# A nanobody against a bacterial ribonuclease HI family protein

Target sequence: MEEVKVFVDGTSKGNPGKASYGFLIYDKYGKILKKNGGRIGITTNNVAEYIALIMGVIGCLEFKPKRLKIYSDSQLLVKQMKGEFKIKDEWLKRLYLIVSKLLESFEKFEIYHISREENKEADKIANSFIENNLF

Starting nanobody sequence: EVQLVESGGGLVQAGGSLRLSCAASGFTIKNKISTWYRQAPGKEREWVAAIFNDGDILYADSVKGRFTISRDNSKNTVYLQMNSLKPEDTAVYYCNVLYKEGSDEFTRYWGQGTQVTVSS

Folding the sequences together gives this model.
């Protein structure tokens, strides 16, 4: 497969608070290839965003695209992944190393900051897991 | 042209030391995240040490206290000082720096690697 697009969103109720992730994977024509999400536990907004990125990238591995396009509404995450912001938090550094390892599986990747409105479908998936309140 | 060139590997006896170098050309390593990885025969590549863009450093537990990562911006070079080497440190060592091509496209650059062999 030449290209896939992944939209990721991490959310929490509080900072820290109950957190979840969601992602959608599309082909280059806009066909949904995969969507999923899950609960994370109690953590910060930024950790949730990074976990969403990790889980979304993992979801892309089965499609073996030559190019991965990543979309996130987290400016911090996008700028940190681009090397434009320093990563000071120890947990985010470790999550960055995990993302970096996973990204080895792709010849090229691109990462974009988008608005929350543009990311509403991933946000819906993430929120559906946080609102279940089973724990 | 963007290149990463590792050097300084070799054969050393257990307990010995080596200093690896990763020279970058075609881009500047200053304020970038630089990582050392290693790959033993038949195993997946594993991270060893990283310098983050705030200057903080992380090590894998297996090398903590024995290895030291450093960076010399004037020489555009990342180093890995390896002390108290063990046979399980035998691997090809790679450096990696994430480089941005254009506004939003990234290509990950790897060196060719340098072999480290630790005999018992």
């Amino acid at each position: 497969m030449e290209e896939v697009k992944v939209f990721v969103d991490g959310t929490s109720k509080g900072n820290p608070g109950k957190a979840s992730y969601g992602f959608l994977i599309y082909d280059k024509y806009g066909k949904i290839l995969k969507k999923n999400g899950g609960r994370i536990g109690i953590t910060t907004n930024n950790v949730a965003e990074y976990i969403a990125l990790i889980m979304g990238v993992i979801g892309c591995l089965e499609f073996k695209p030559k190019r991965l396009k990543i979309y996130s509404d987290s400016q911090l995450l996008v700028k940190q992944m681009k090397g434009e912001f320093k990563i000071k938090d120890e947990w985010l550094k470790r999550l960055y190393l995990i993302v970096s390892k996973l990204l080895e599986s792709f010849e090229k990747f691109e990462i974009y900051h988008i608005s929350r409105e543009e990311n509403k479908e991933a946000d819906k998936i993430a929120n559906s897991f946080i609102e279940n309140n089973l724990f | 042209e963007v290149q990463l060139v590792e050097s300084g590997g070799g054969l050393v006896q257990a307990g010995g030391s080596l200093r690896l170098s990763c020279a970058a050309s075609g881009f500047t390593i200053k304020n970038k995240i630089s990582t050392w990885y290693r790959q033993a025969p038949g195993k997946e590549r594993e991270w060893v040490a990283a310098i983050f863009n705030d200057g903080d450093i992380l090590y894998a537990d297996s090398v903590k206290g024995r290895f030291t990562i450093s960076r010399d911006n004037s020489k555009n070079t990342v180093y890995l000082q390896m002390n108290s080497l063990k046979p399980e440190d035998t691997a090809v060592y790679y450096c990696n720096v994430l480089y941005k091509e254009g506004s939003d496209e990234f290509t990950r650059y790897w060196g060719q690697g340098t072999q480290v062999t630790v005999s018992s």

The site on this ribonuclease HI family protein ran from the loop around Gly83, along the helix bearing Lys93, Tyr96 and Leu97, to the strand containing Phe109 and Ile111. The nanobody's CDR2 faced the loop and helix, while CDR3 lay along the strand. Numbering is sequential along each chain, without an antibody scheme.

All structures and outcomes here came from computation, and no affinity was measured. Each candidate carried mutations in the nanobody and was compared with the parent, the best design up to that point.

## CDR3 and the target strand

Phe106Leu/Arg108Asp was predicted to be deleterious. The parent's Phe106 rested against target Lys82, Phe109 and Ile111, and its Arg108 touched target Ser100. The candidate could not be placed reliably, so its contacts were unknown. Leucine may have filled the aromatic ring's space poorly, but the charge reversal could also have been responsible.

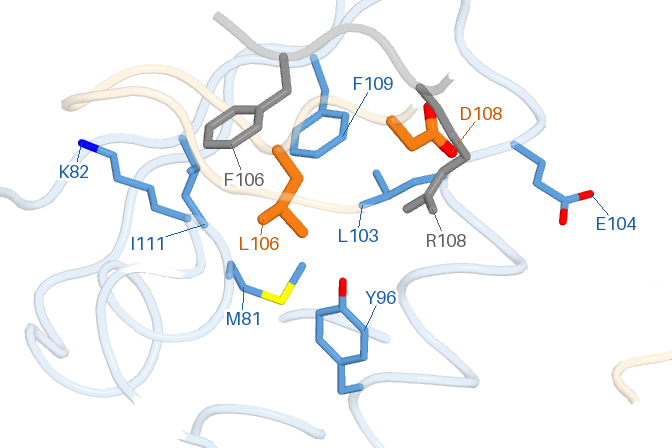
Phe106Leu/Arg108Asp laid onto the parent's pose near target Lys82, Phe109 and Ile111, with old side chains gray, new ones orange and target residues blue. Dashes in these pictures mark polar contacts in a single prediction; the description keeps to bonds found in a majority of the models.

Ile33Pro/Glu105Asp was also expected to hurt. Binder Ile33 had contacted target Tyr96, while binder Glu105 formed salt bridges with target Arg67 and Lys108, despite lying near the like-charged Glu110. No dependable model emerged. Proline restricts the backbone and aspartate shortens the acid's reach, and either might have mattered.

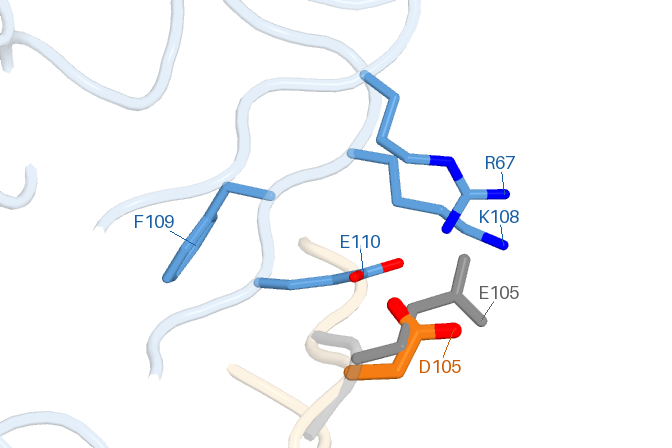
Glu105Asp beside target Arg67, Lys108 and Glu110.

Asp104Asn was predicted to be beneficial and became the parent. A hydrogen bond replaced the salt bridge to target Lys82, while backbone pairing with target Ile111 and contact with Tyr112 persisted. Binder Ser103 gained a backbone hydrogen bond to Lys82 and binder Leu58 reached target Lys93, although binder Arg108 left target Ser100. A neutral amide apparently served this position better than an acid, even beside a lysine.

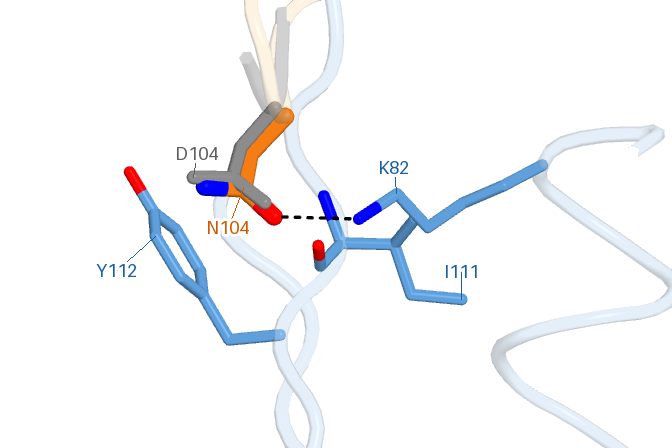
Asp104Asn with target Lys82, Ile111 and Tyr112.

## CDR2 and its neighbours at the loop and helix

The candidate carrying Asn31Asp/Phe52Leu was predicted to bind worse. Binder Asn31 had only grazed target Gly83, whereas binder Phe52 lay against target Ile87, Lys93, Tyr96 and Leu97. The new arrangement was uncertain. Losing a broad ring from that largely nonpolar patch seemed the likelier cause, though it was not tested alone.

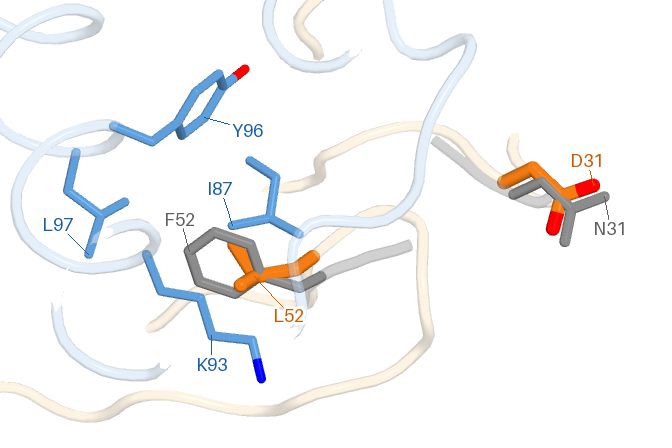
Asn31Asp/Phe52Leu laid onto the parent's pose, with target Ile87, Lys93, Tyr96 and Leu97.

Asn53Glu/Ser103Tyr/Thr107Glu was expected to hurt as well. The parent's Asn53 hydrogen-bonded to the backbone of target Phe85 and Ile87 and touched Lys86. Its Ser103 bonded to target Lys82, and its Thr107 brushed target Glu107 and Lys108. The candidate had no trustworthy placement, but glutamate cannot donate hydrogen bonds as an amide does, which offered one explanation.

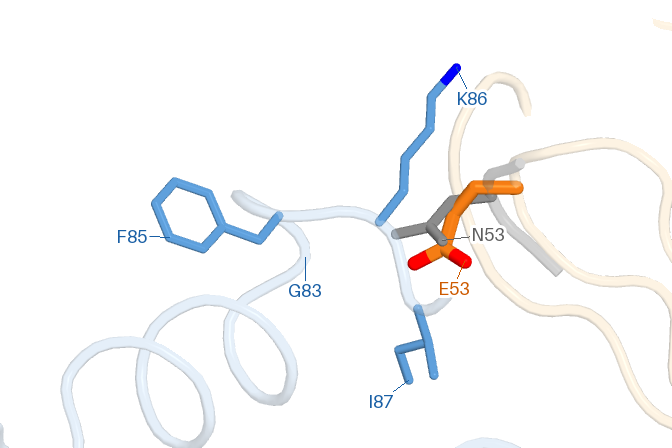
Asn53Glu near target Phe85, Lys86 and Ile87.

For Asn53Ile/Glu105Asp/Phe106Arg, the prediction was strongly deleterious, and the binding geometry was unresolved. These mutations removed the amide facing the target loop, shortened the acid paired with target Arg67, and put a charge where a ring had met target Phe109 and Ile111. Their individual costs could not be separated.

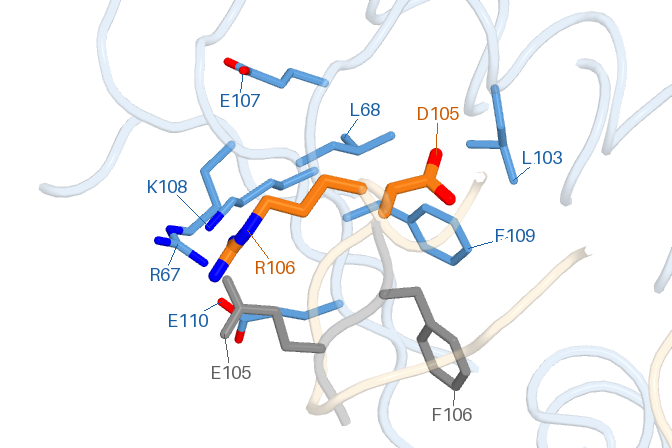
Phe106Arg and Glu105Asp laid onto the parent's pose near target Arg67, Phe109 and Glu110.

Asp54Glu/Leu98Ile was predicted to bind worse. Binder Asp54 had touched target Lys86 and formed a salt bridge with Lys93, while binder Leu98 contacted target Phe109. Both mutations preserved chemical character, so altered reach or branching may have been at fault, but the model was too uncertain to show it.

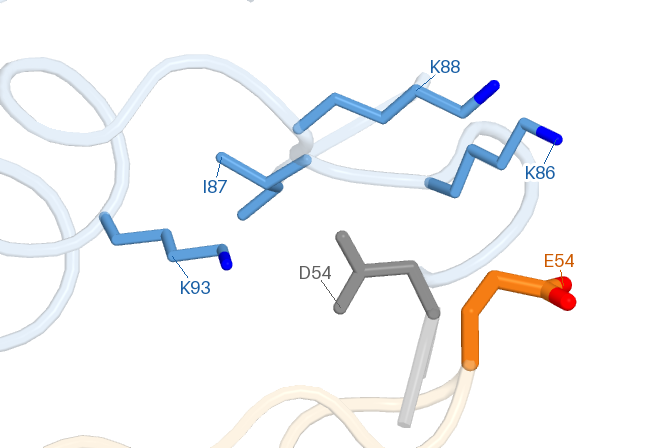
Asp54Glu beside target Lys86 and Lys93.

Asn31Gln/Leu58Glu was expected to hurt considerably. The parent's Asn31 was peripheral, but its Leu58 leaned on target Lys93 and Arg94. No reliable complex resulted. Those basic residues have long hydrocarbon stems, and leucine may have suited them better than an acid, especially with target Glu90 nearby.

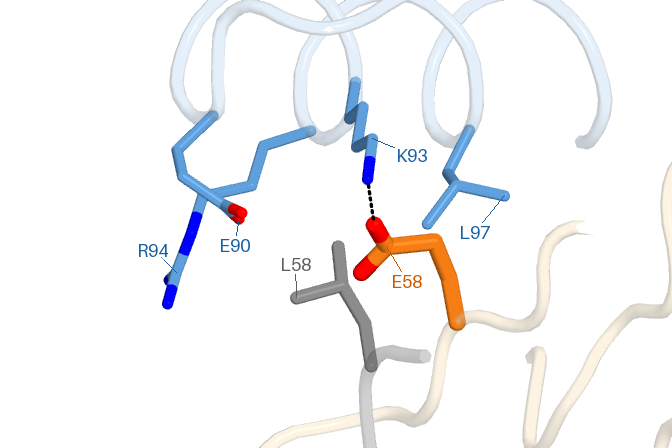
Leu58Glu among target Glu90, Lys93, Arg94 and Leu97.

Asn53Gly was predicted to bind much worse and left the nanobody without a well-defined position. Here a single mutation was responsible. Glycine removed the side chain that had engaged the backbone of target Phe85 and Ile87, and it may also have loosened CDR2.

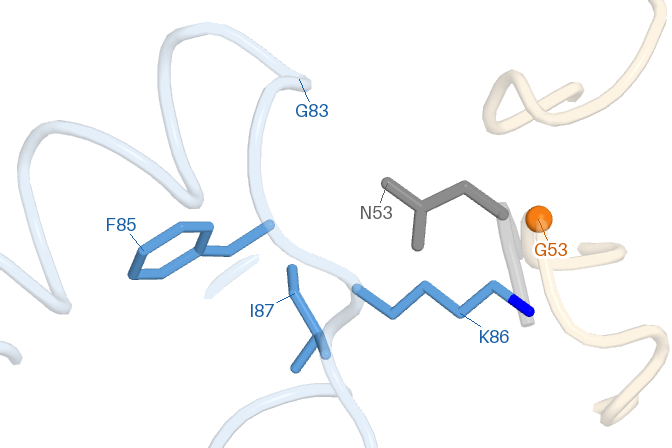
Asn53Gly at the target loop containing Gly83, Phe85, Lys86 and Ile87.

## Where the strand meets the helix

Leu98Arg/Glu105Thr was predicted to be beneficial and was carried forward. Binder Arg98 kept leucine's contact with target Phe109 and added hydrogen bonds to target Tyr96 and Ser100, plausibly because arginine combines a nonpolar stem with a polar tip. Binder Thr105 gave up the salt bridge to target Arg67 but still touched Glu110, now without a like charge. Either mutation could have supplied the gain.

Elsewhere, binder Glu44 paired with target Lys101 as binder Arg45 let go of it, and binder Arg108 bonded to the backbone of target Glu104. Binder Thr107 settled against target Lys108, while binder Phe106 lost contact with target Ile111.

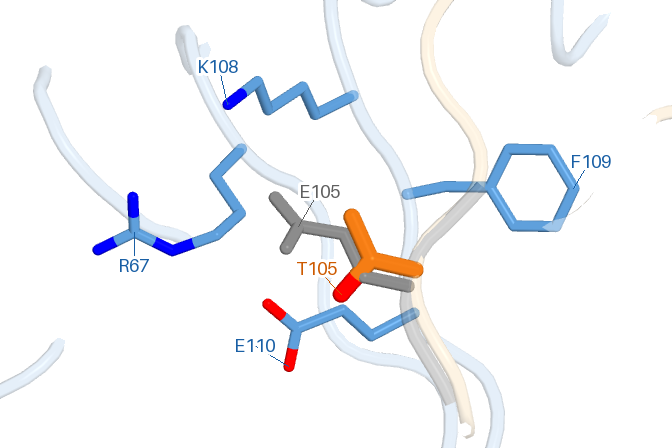
Glu105Thr with target Arg67, Lys108 and Glu110.

A strongly deleterious prediction followed for Ala50Pro/Phe106Trp. The parent's Ala50 lay at the edge of target Leu97, and its Phe106 contacted target Lys82 and Phe109, pairing backbones with the latter. The candidate's placement was unreliable. Tryptophan may have been too bulky, or proline may have distorted the base of CDR2.

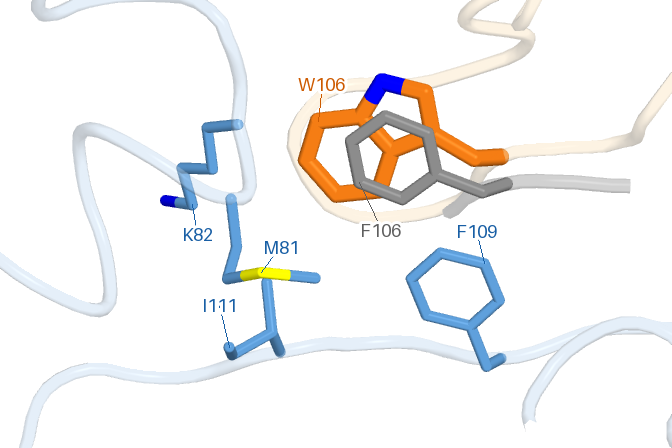
Phe106Trp near target Met81, Lys82, Phe109 and Ile111.

Asn53Tyr/Arg98Phe/Asn104Ser was predicted to bind far worse. Binder Tyr53 still touched target Lys86 but lost the hydrogen bonds to the loop backbone. Binder Phe98 contacted target Leu103 and Phe109, without arginine's bonds to Tyr96 and Ser100. Binder Ser104 retained asparagine's contacts, which pointed suspicion toward the two aromatic replacements. New contacts elsewhere, including binder Tyr37 with target Glu104, evidently did not compensate.

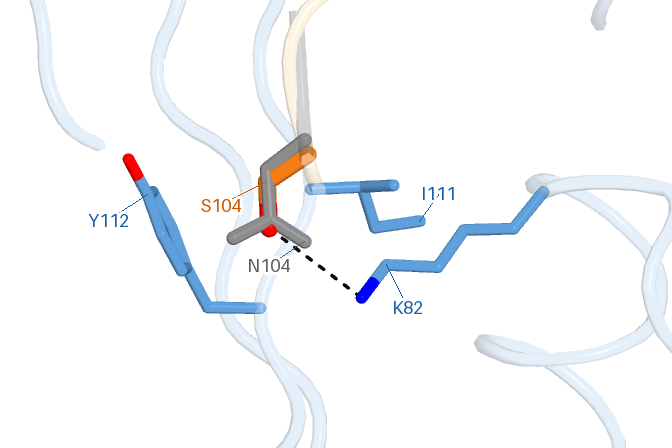
Asn104Ser with target Lys82, Ile111 and Tyr112.

Asn53Pro/Arg98Met/Arg108Thr was likewise expected to hurt greatly, and its contacts could not be established. Proline removed the amide at the target loop, and methionine lacked arginine's donors for target Tyr96 and Ser100. Threonine shortened a side chain that had lain against target Glu104 and Glu107.

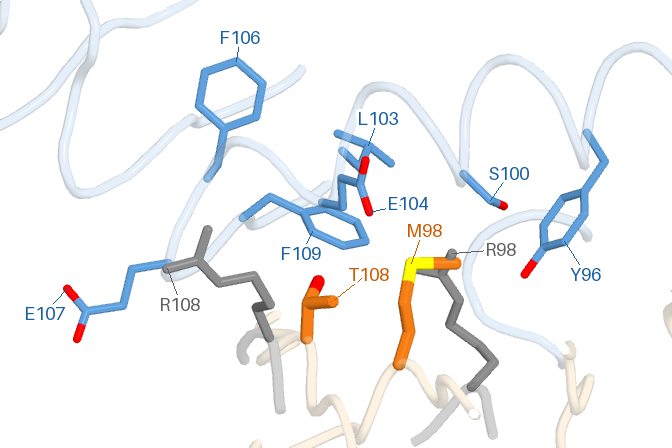
Arg98Met and Arg108Thr near target Tyr96, Ser100, Glu104 and Phe109.

## The loop and helix face

Asn53Pro alone was predicted to be strongly deleterious, again without a credible complex. It could therefore have accounted for the preceding result without the other mutations. Proline cannot reproduce asparagine's hydrogen bonds to target Phe85 and Ile87, and its ring may have forced CDR2 into a different turn.

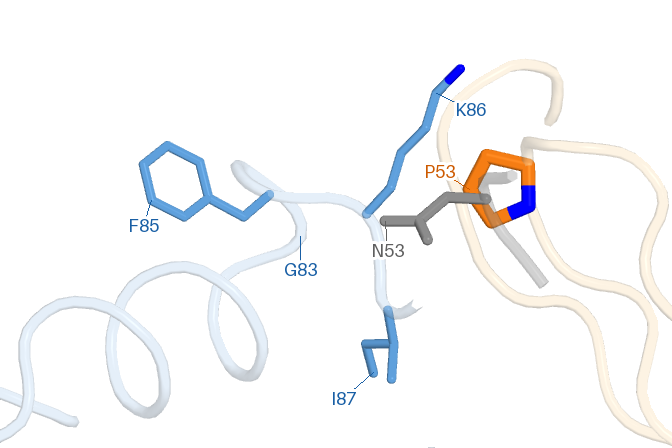
Asn53Pro beside target Gly83, Phe85, Lys86 and Ile87.

Ile33Phe/Arg108Thr was expected to help and became the next parent. Binder Ile33 had touched target Ile87 and Tyr96, whereas Phe33 spread along the helix over Tyr96, Leu97 and Ser100. Binder Thr108 largely withdrew from target Glu104 and Glu107. Meanwhile, binder Tyr37 hydrogen-bonded to target Glu104 and binder Glu101 paired with target Lys108, while the salt bridge from binder Glu44 disappeared.

The broader ring was a plausible, though unisolated, source of the gain. Binder Asn53 also lost its contacts with target Phe85 and Lys86, suggesting that its value involved loop shape as well as particular bonds.

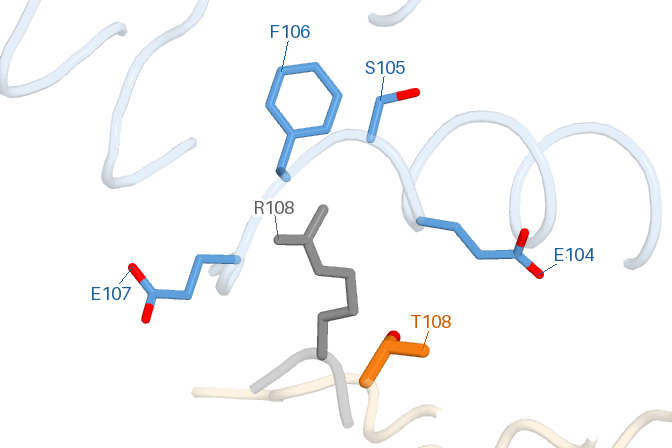
Arg108Thr near target Glu104 and Glu107.

## The CDR3 tip and target Lys82

Asn104Trp was predicted to bind much worse. The new ring touched target Tyr112, but both the hydrogen bond to target Lys82 and the backbone pairing with Ile111 vanished. Binder Lys100 also moved close to the like-charged Lys82. Although binder Thr105 gained contacts with target Lys108 and Glu110, the bulky side chain appeared to disrupt pairing that aspartate, asparagine and serine had all allowed.

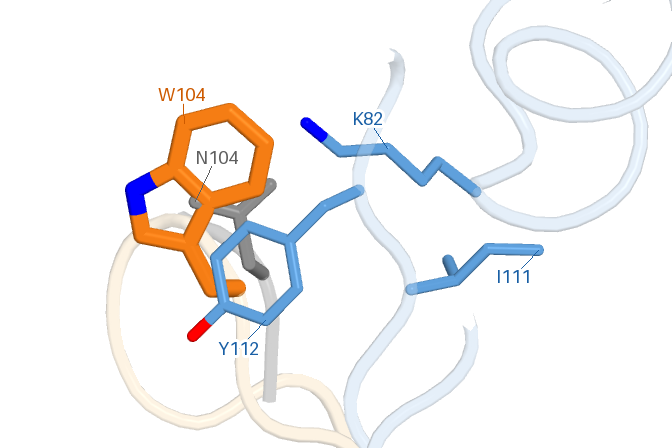
Asn104Trp with target Lys82, Ile111 and Tyr112.

Ser103Thr was predicted to be neutral, and the parent was retained. Both residues made the same backbone hydrogen bond to target Lys82, so the extra methyl group apparently mattered little.

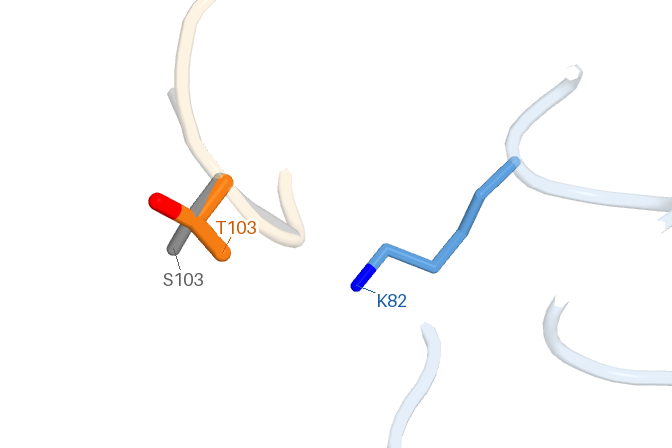
Ser103Thr beside target Lys82.

Ile57Thr/Lys100Arg/Ser103Glu was predicted to bind better and was kept. Neither residue at binder position 57 made steady contact with the target. Binder Arg100 preserved the salt bridge to target Glu84 but approached the like-charged Lys82. Binder Glu103 lost the hydrogen bond to Lys82 and only skimmed it. Elsewhere, binder Asn53 met target Gly83 and binder Tyr37 left target Lys101. These contacts did not explain the improvement.

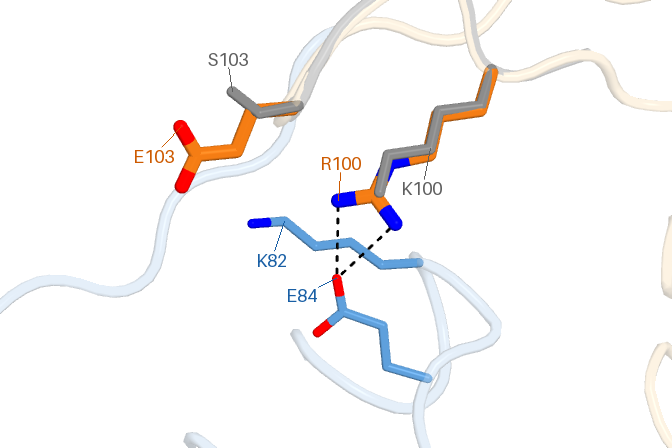
Lys100Arg and Ser103Glu near target Lys82 and Glu84.

## The whole interface

The best design carried Ile33Phe/Ile57Thr/Leu98Arg/Lys100Arg/Ser103Glu/Asp104Asn/Glu105Thr/Arg108Thr. It had a confidently modelled interface and was predicted to bind far better than the starting nanobody.

Final nanobody sequence: EVQLVESGGGLVQAGGSLRLSCAASGFTIKNKFSTWYRQAPGKEREWVAAIFNDGDTLYADSVKGRFTISRDNSKNTVYLQMNSLKPEDTAVYYCNVRYREGENTFTTYWGQGTQVTVSS

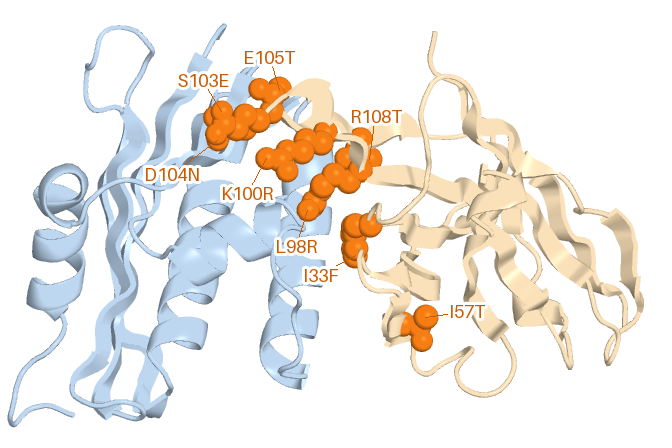
The final complex, with the target pale blue, the binder pale orange and side chains that differ from the start shown as orange spheres.

Along the target strand, the predictions favored backbone pairing with Ile111 and Phe109, supplied by binder Asn104 and Phe106. Position 104 suited a small, neutral polar side chain that could bond to target Lys82. Phenylalanine remained the choice at 106, although its replacements were tested only in combinations. Threonine at 105 avoided placing an acid beside target Glu110.

On the helix, the favored designs covered target Tyr96 with binder Phe33 and Phe52, Leu97 with Trp47, and the stems of Lys93 and Arg94 with Leu58. Binder Arg98 linked target Phe109 to Tyr96 and Ser100, while binder Tyr37, Asn96 and Trp110 surrounded target Glu104. Salt bridges joined binder Asp56, Arg100 and Glu101 to target Lys93, Glu84 and Lys108, respectively.

The predictions also favored keeping asparagine at binder position 53, even though it ultimately touched only target Gly83. The clearest things to avoid were glycine or proline there and tryptophan at position 104, each of which was predicted to weaken binding greatly on its own.